# Mutational analysis of a minibinder against a Nocardia SCP2 domain-containing protein

The target is an SCP2 domain-containing protein from Nocardia.

Target sequence: MSPETTEAEFVEFVAKASDDELTELMVDPAQRQAILERIFELWCASVNVRKTKRVDSVLRWQIGAAPDIWDMHVSHGTCTATTGPAGLPPDVTVTIDDVSFLRVITRQASGLQLLATGRMGIRGSMSTALRMDGWFD

Starting binder sequence: MSKKNKAKVEWFKLNYPKFTKDQRIAADFIIKNYEAGEDDAESFFILFLLKYPKLAKDAKEYLKGV

The two are predicted to dock like this:
Amino acid sequence: MSPETTEAEFVEFVAKASDDELTELMVDPAQRQAILERIFELWCASVNVRKTKRVDSVLRWQIGAAPDIWDMHVSHGTCTATTGPAGLPPDVTVTIDDVSFLRVITRQASGLQLLATGRMGIRGSMSTALRMDGWFD
Amino acid sequence: MSKKNKAKVEWFKLNYPKFTKDQRIAADFIIKNYEAGEDDAESFFILFLLKYPKLAKDAKEYLKGV
């Protein structure tokens, strides 16, 4: 995924892609890294400053089989994302496969359904996990 | 299992026949977690109520006084 891909273009691509096409999208390591970097860039840019004014939380995403570890630090209206385990302990850790990740972040799969089918796991502060959906536009 | 949690499981079981496929998958997961004594069961119940507001209204009415 290129740096100039818009959020709307990405969402439409994922919506039209089959699960097999999404799996193939994430095979090449360099392509996978570029896609994940763009996703977290767009995701952090969508932070709602007003709703996160009093937030200071670390959300850890463990994506795929390796996994790729991404920490989002949402703090007082800002969001930064870094690769690998950051120095801060996470409040919430989410484990998820590649296809399910692409589906949930584009709102094409429900978190509850992914939990119920074993495609997603959540550890840590469940109250934070319940609130975090509202932190991003 | 607590009296409140038994009532929640009972509500899922009584309403199961009218659930959609997705609602049944979620209900099975939530019932399993309550019956196993998992602390997170309550959080999953809350997620169910948030996702299905008409069912949430019915569940809250059923659970009054429990």
């Amino acid at each position: 995924m290129s740096p100039e891909t818009t959020e709307a273009e990405f969402v439409e691509f994922v919506a039209k892609a089959s699960d097999d096409e999404l799996t193939e999208l994430m095979v090449d390591p360099a392509q996978r890294q570029a896609i994940l970097e763009r996703i977290f860039e767009l995701w952090c840019a969508s932070v709602n400053v007003r709703k996160t004014k009093r937030v200071d939380s670390v959300l850890r995403w463990q994506i795929g089989a390796a996994p790729d570890i991404w920490d989002m630090h949402v703090s007082h209206g800002t969001c930064t994302a870094t690769t690998g385990p950051a120095g801060l302990p996470p409040d919430v850790t989410v484990t998820i496969d590649d296809v399910s990740f692409l589906r949930v972040i584009t709102r094409q799969a429900s978190g509850l359904q992914l939990l119920a089918t074993g495609r997603m796991g959540i550890r840590g502060s469940m109250s934070t996990a319940l609130r975090m959906d509202g932190w991003f536009d | 299992m607590s009296k409140k949690n038994k009532a929640k499981v009972e509500w899922f079981k009584l309403n199961y026949p009218k659930f959609t496929k997705d609602q049944r998958i979620a209900a099975d997961f939530i019932i399993k977690n309550y019956e196993a004594g998992e602390d997170d069961a309550e959080s999953f119940f809350i997620l169910f109520l948030l996702k299905y507001p008409k069912l949430a209204k019915d569940a809250k009415e059923y659970l009054k006084g429990v």

All structures and outcomes described here are predictions from a structural model, plausible but untested by experiment.

## Helix 2 and the target surface around Gln113

The first variant, Asp22Glu+Ile25Glu, is predicted to be detrimental relative to the starting design, which serves as the incumbent until a variant surpasses it. In the binder's second helix, Asp22 rests against target Gln113 and hydrogen-bonds to it through its own backbone, while Ile25 grazes target Gln113, Ala116 and Thr117. The double mutant has no reliable bound arrangement, and this comparison cannot separate the two mutations.

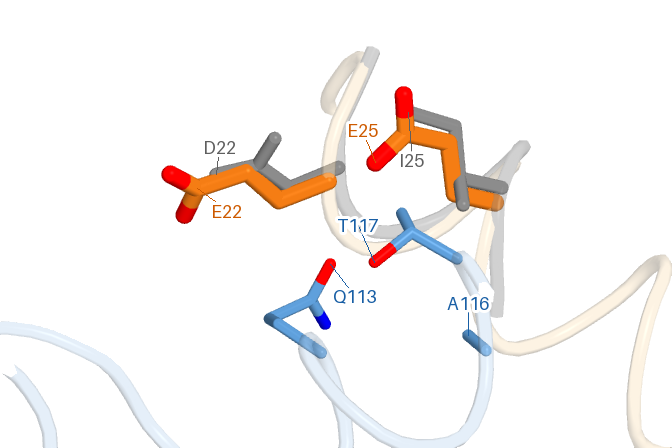
Asp22Glu+Ile25Glu, with old side chains in gray, new ones in orange, and target Gln113, Ala116 and Thr117 in blue. Each close-up shows one of several predicted models, with close polar atoms joined by dashes; a bond that most other predictions lack is treated as absent in the text.

One would expect Ile25Phe to bind far more weakly than the incumbent. Although isoleucine only brushes the target, its replacement leaves the binder's placement uncertain. A rigid aromatic ring may be hard to accommodate at this margin of the interface.

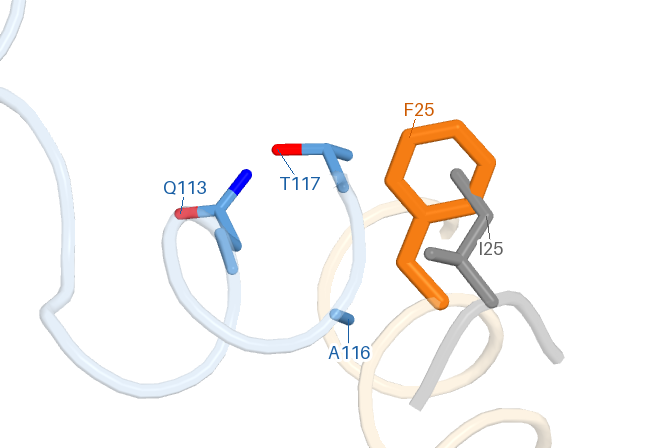
Ile25Phe beside target Gln113, Ala116 and Thr117.

For Asp22Ala, the computed verdict is unfavorable, and no dependable complex emerges. Alanine could in principle keep a backbone hydrogen bond, so the loss more likely reflects the missing carboxylate or reduced packing against target Gln113.

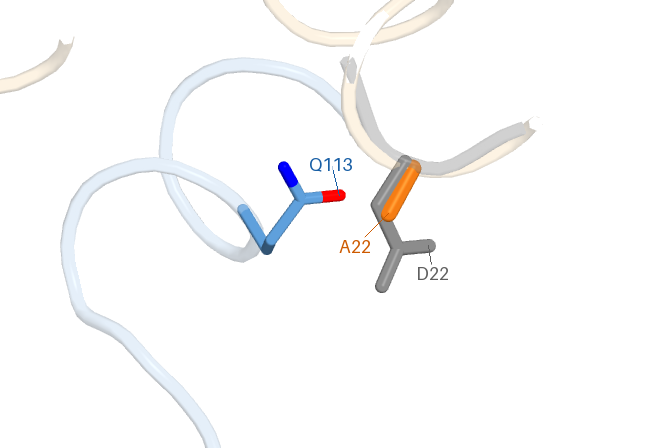
Asp22Ala beside target Gln113.

The Ile25Met variant is modelled as detrimental. Methionine settles against target Thr117, replacing isoleucine's light, distributed contacts. That exchange does not obviously explain the decline, although ordering a flexible side chain may cost more than the contact returns.

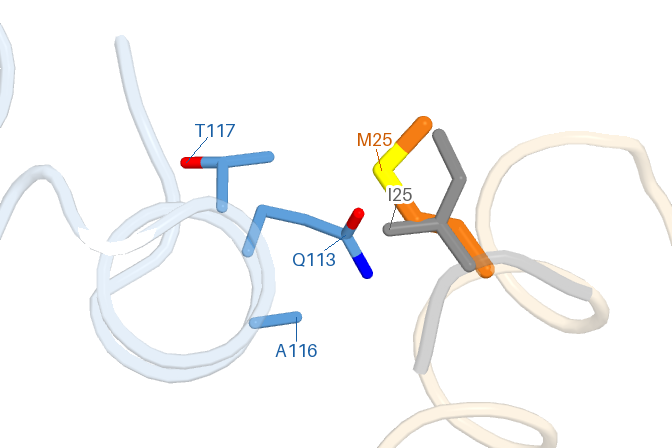
Ile25Met with target Gln113, Ala116 and Thr117.

Asp22Glu alone is expected to bind about as tightly as the incumbent, which stays in place. Glutamate preserves the negative charge, the backbone hydrogen bond and the packing against target Gln113. This tolerance points to Ile25Glu as the likely liability in the first variant.

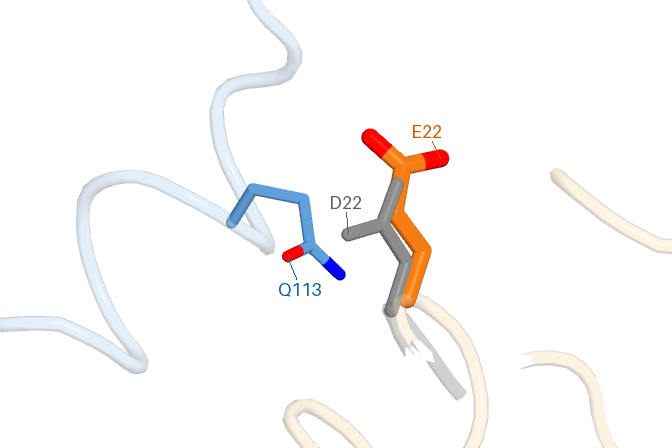
Asp22Glu next to target Gln113.

With Asp22Tyr+Phe29Val, the prediction is strongly unfavorable. The incumbent's Phe29, further along helix 2, lays its ring on target Leu115 and Ala116, whereas the variant cannot be positioned with confidence. Valine offers less surface to this nonpolar patch, but the loss of the acid at position 22 may also contribute.

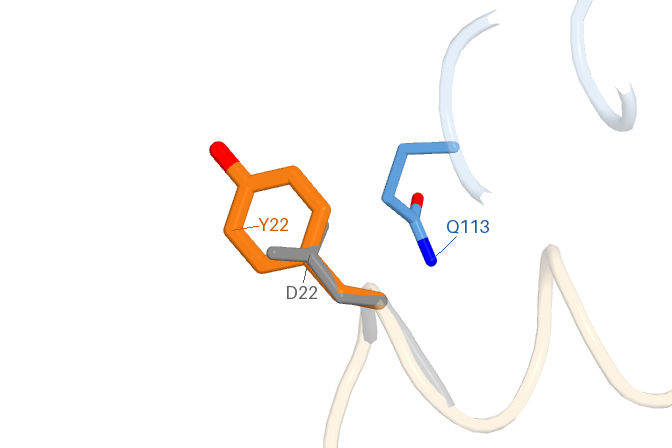
Asp22Tyr near target Gln113, with the variant superimposed on the incumbent's pose.

The Asp22Leu+Phe29Ile variant is computed to be severely detrimental. Both positions become aliphatic, and no well-defined interface replaces their contacts with target Gln113, Leu115 and Ala116. Hydrophobicity alone appears insufficient for this pair of sites.

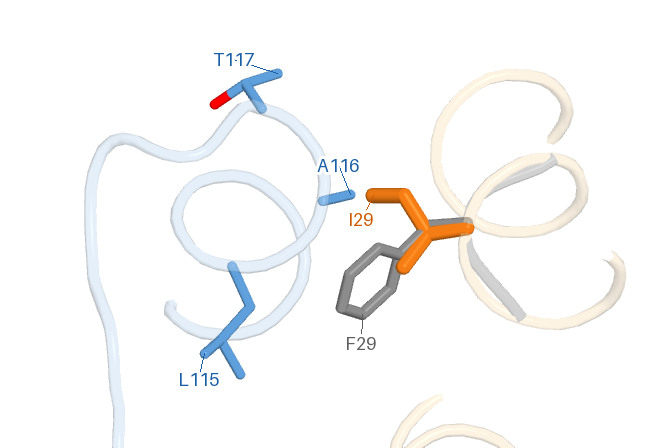
Phe29Ile near target Leu115, Ala116 and Thr117, with the variant overlaid on the incumbent's pose.

Ile25Tyr+Ala26Val is predicted to bind much more weakly than the incumbent. The binder's small Ala26 lies against target Leu112 in the incumbent, while the variant finds no convincing fit. Valine is bulkier and less suited to a helix, but tyrosine could account for the loss by itself, given the result with phenylalanine at position 25.

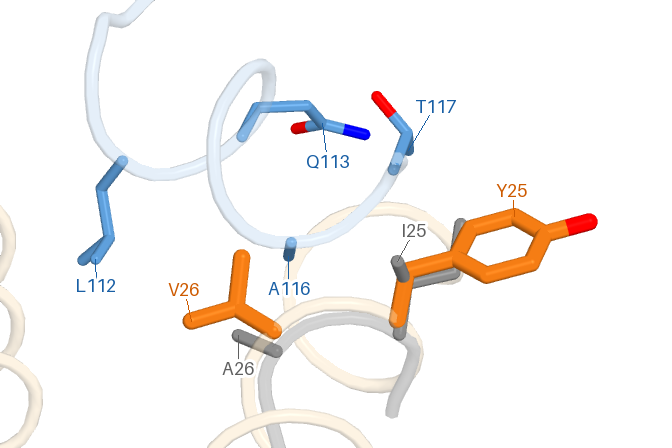
Ile25Tyr+Ala26Val facing target Leu112, Gln113, Ala116 and Thr117.

## Helix 3 and target Met126 and Leu130

Turning to Ser43Gly, the predicted verdict is highly favorable, and this variant becomes the incumbent. Serine in the binder's third helix presses on target Met126 and Leu130, which glycine scarcely reaches. The contacts alone do not explain so large a gain, particularly as glycine usually destabilizes helices. Removing a polar hydroxyl from a nonpolar surface may let neighboring side chains seat more comfortably.

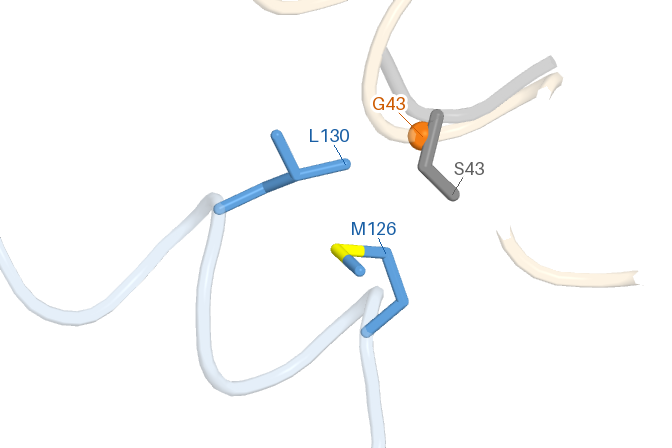
Ser43Gly opposite target Met126 and Leu130.

On this background, Asp40Tyr+Tyr52Phe is modelled as strongly detrimental. Binder Asp40 lies against target Met126, and Tyr52, in a binder loop, skims target Gln113. The variant's binding geometry is unresolved, so the cost could come from added bulk or lost charge at position 40, the missing hydroxyl at 52, or a combination.

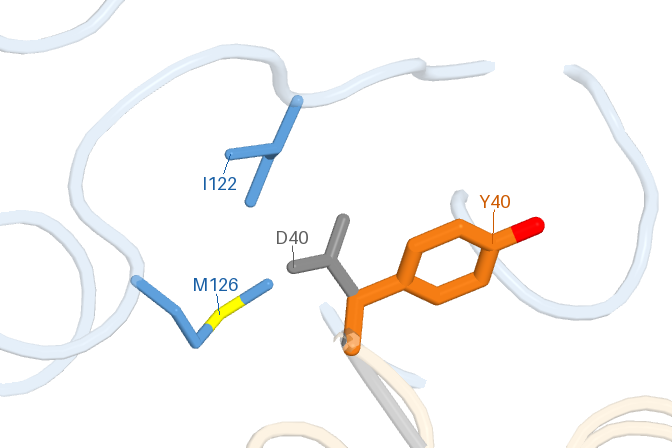
Asp40Tyr near target Ile122 and Met126, with the variant superimposed on the incumbent's pose.

Ile46Tyr is expected to bind far less tightly than the incumbent. Isoleucine at this helix 3 position packs against target Leu130, whereas tyrosine makes no persistent contact with the target. The larger, more polar ring apparently cannot reproduce the fit between two aliphatic side chains.

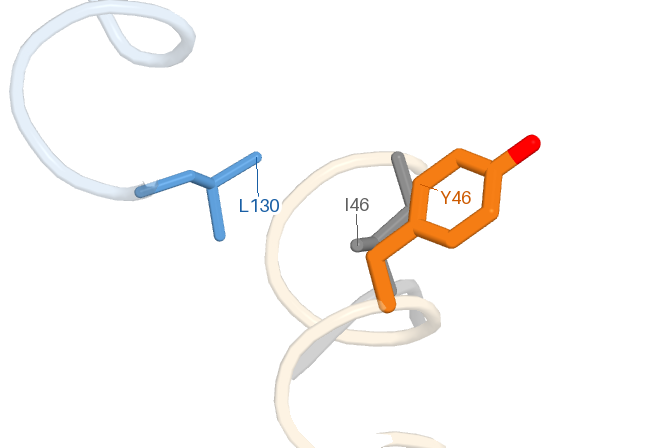
Ile46Tyr beside target Leu130.

## Both helices around target Leu112 and Leu115

In the case of Phe29Trp, the computed verdict is markedly unfavorable. Phenylalanine's contacts with target Leu115 and Ala116 give way to an ill-defined complex. Because tryptophan is also aromatic, this single mutation suggests that the site is sensitive to ring size and shape.

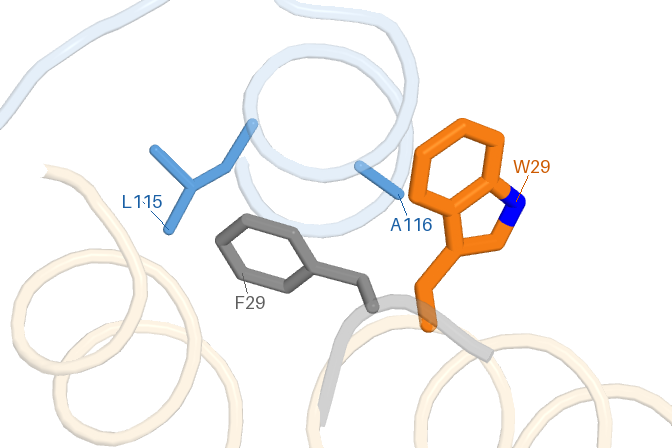
Phe29Trp with target Leu115 and Ala116.

The Ala26Glu variant is predicted to be beneficial, and the mutation is carried forward with Ser43Gly. Glutamate keeps the contact with target Leu112 and extends to Gln113, plausibly because its methylene groups suit the leucine while its polar end suits the glutamine. Elsewhere, binder Lys51 trades packing against target Ser110 for a hydrogen bond to it, and binder Asp22 loses its backbone hydrogen bond to target Gln113. The gain may therefore involve a wider adjustment of the interface.

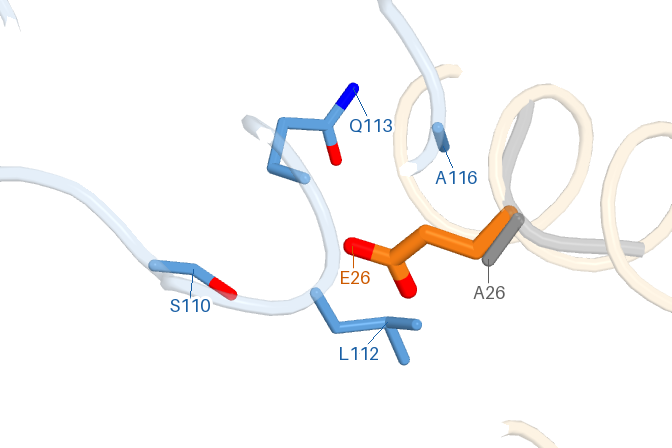
Ala26Glu among target Ser110, Leu112, Gln113 and Ala116.

One would expect Phe29Tyr+Phe44Gly to hold the target far more weakly than the new incumbent does. The two phenylalanines converge on target Leu115 from different helices, with Phe44 also covering target Met126. The variant has no trustworthy docking arrangement. Removing one ring probably leaves a cavity, although the hydroxyl added to the other may share responsibility.

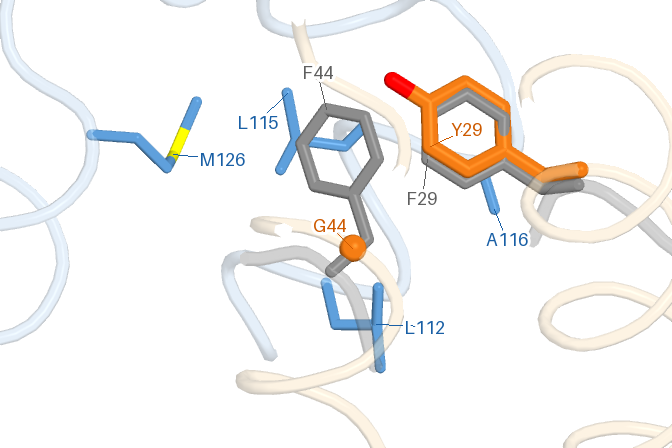
Phe29Tyr+Phe44Gly with target Leu112, Leu115, Ala116 and Met126.

For Leu47Met+Leu50Arg, the modelled verdict is favorable, and both helix 3 mutations enter the incumbent. Methionine retains leucine's contacts with target Leu112 and Leu130 and adds Leu115. Position 50, previously without a lasting target contact, now hydrogen-bonds to the backbone of target Leu130, a role suited to arginine's long reach and donor groups. Either mutation could underlie the gain in this comparison.

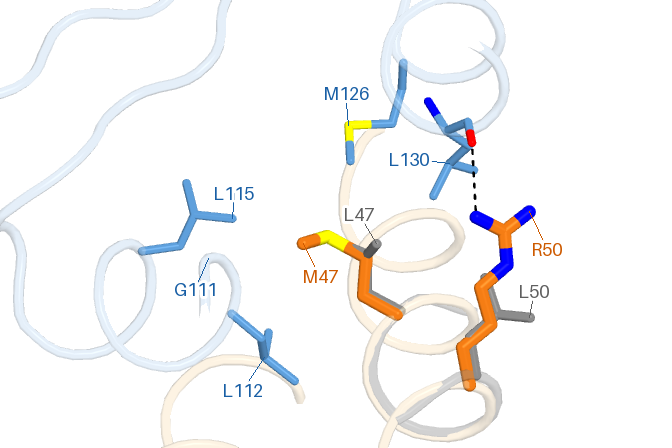
Leu47Met+Leu50Arg with target Gly111, Leu112, Leu115, Met126 and Leu130.

The Glu26Phe+Lys51His variant is computed to be highly detrimental. In the incumbent, Glu26 meets target Leu112 and Gln113, and Lys51 now both packs against and hydrogen-bonds to target Ser110. The variant cannot be placed reliably. Phenylalanine may crowd its site, or histidine may fall short of the serine.

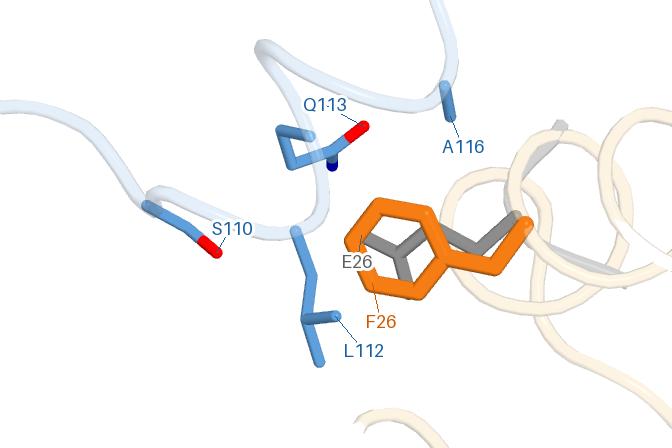
Glu26Phe near target Ser110, Leu112, Gln113 and Ala116.

Glu26Tyr+Phe29Ile is expected to weaken binding greatly. It replaces both the glutamate beside target Leu112 and Gln113 and the ring over target Leu115 and Ala116, leaving no credible complex. An aromatic residue at 26 and isoleucine at 29 each occur in other poorly ranked pairs, but neither is examined alone.

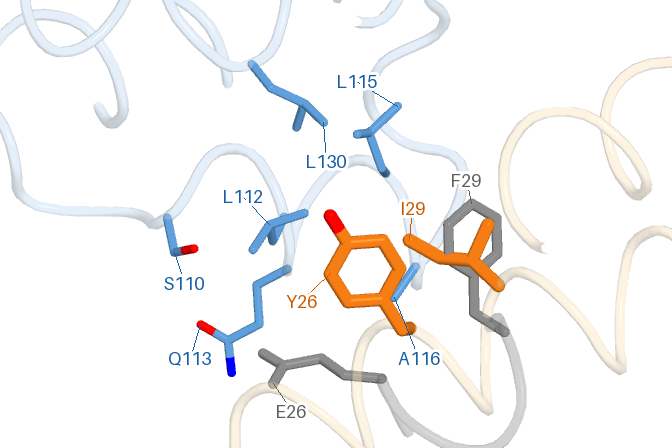
Glu26Tyr+Phe29Ile with target Ser110, Leu112, Gln113, Leu115, Ala116 and Leu130.

For the reversion Met47Leu, the predicted verdict is neutral, and the incumbent keeps methionine. Leucine still meets target Leu112 and Leu130 but gives up Leu115. That contact thus appears dispensable, which makes Arg50 the likely source of the gain from Leu47Met+Leu50Arg.

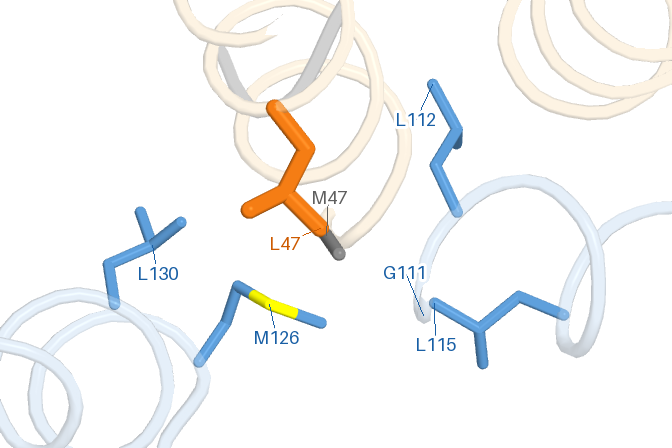
Met47Leu with target Gly111, Leu112, Leu115, Met126 and Leu130.

## The interface as a whole

The best design carries Ala26Glu+Ser43Gly+Leu47Met+Leu50Arg. It is predicted to bind far better than the starting design, and its interface is modelled with confidence.

Final binder sequence: MSKKNKAKVEWFKLNYPKFTKDQRIEADFIIKNYEAGEDDAEGFFIMFLRKYPKLAKDAKEYLKGV

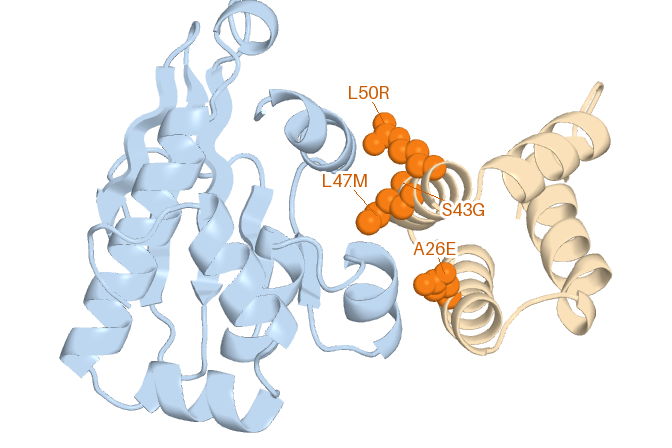
The final complex, with the target in pale blue, the binder in pale orange, and side chains that differ from the start as orange spheres.

The predictions favor a binder that covers target Leu112, Leu115, Ala116, Met126 and Leu130 with closely fitted nonpolar side chains. On the binder, these are phenylalanine at 29, isoleucine at 46 and methionine or leucine at 47, together with Phe44 and Phe48, whose individual contributions are untested. Within this surface, position 43 strongly favors glycine over serine.

Around that core, the predictions favor polar binder residues: aspartate or glutamate at 22 and glutamate at 26 beside target Gln113, and arginine at 50 reaching the backbone of target Leu130. The best design also retains Lys51 against target Ser110 and Asp40 against target Met126. Binder position 25 prefers isoleucine to every alternative examined, despite its light contact.

The modelled outcomes argue against trimming binder position 22 to alanine and, most consistently, against adding aromatic bulk. Such additions are very costly on their own at 25, 29 and 46, and accompany large predicted losses in paired mutations at 22, 26 and 40.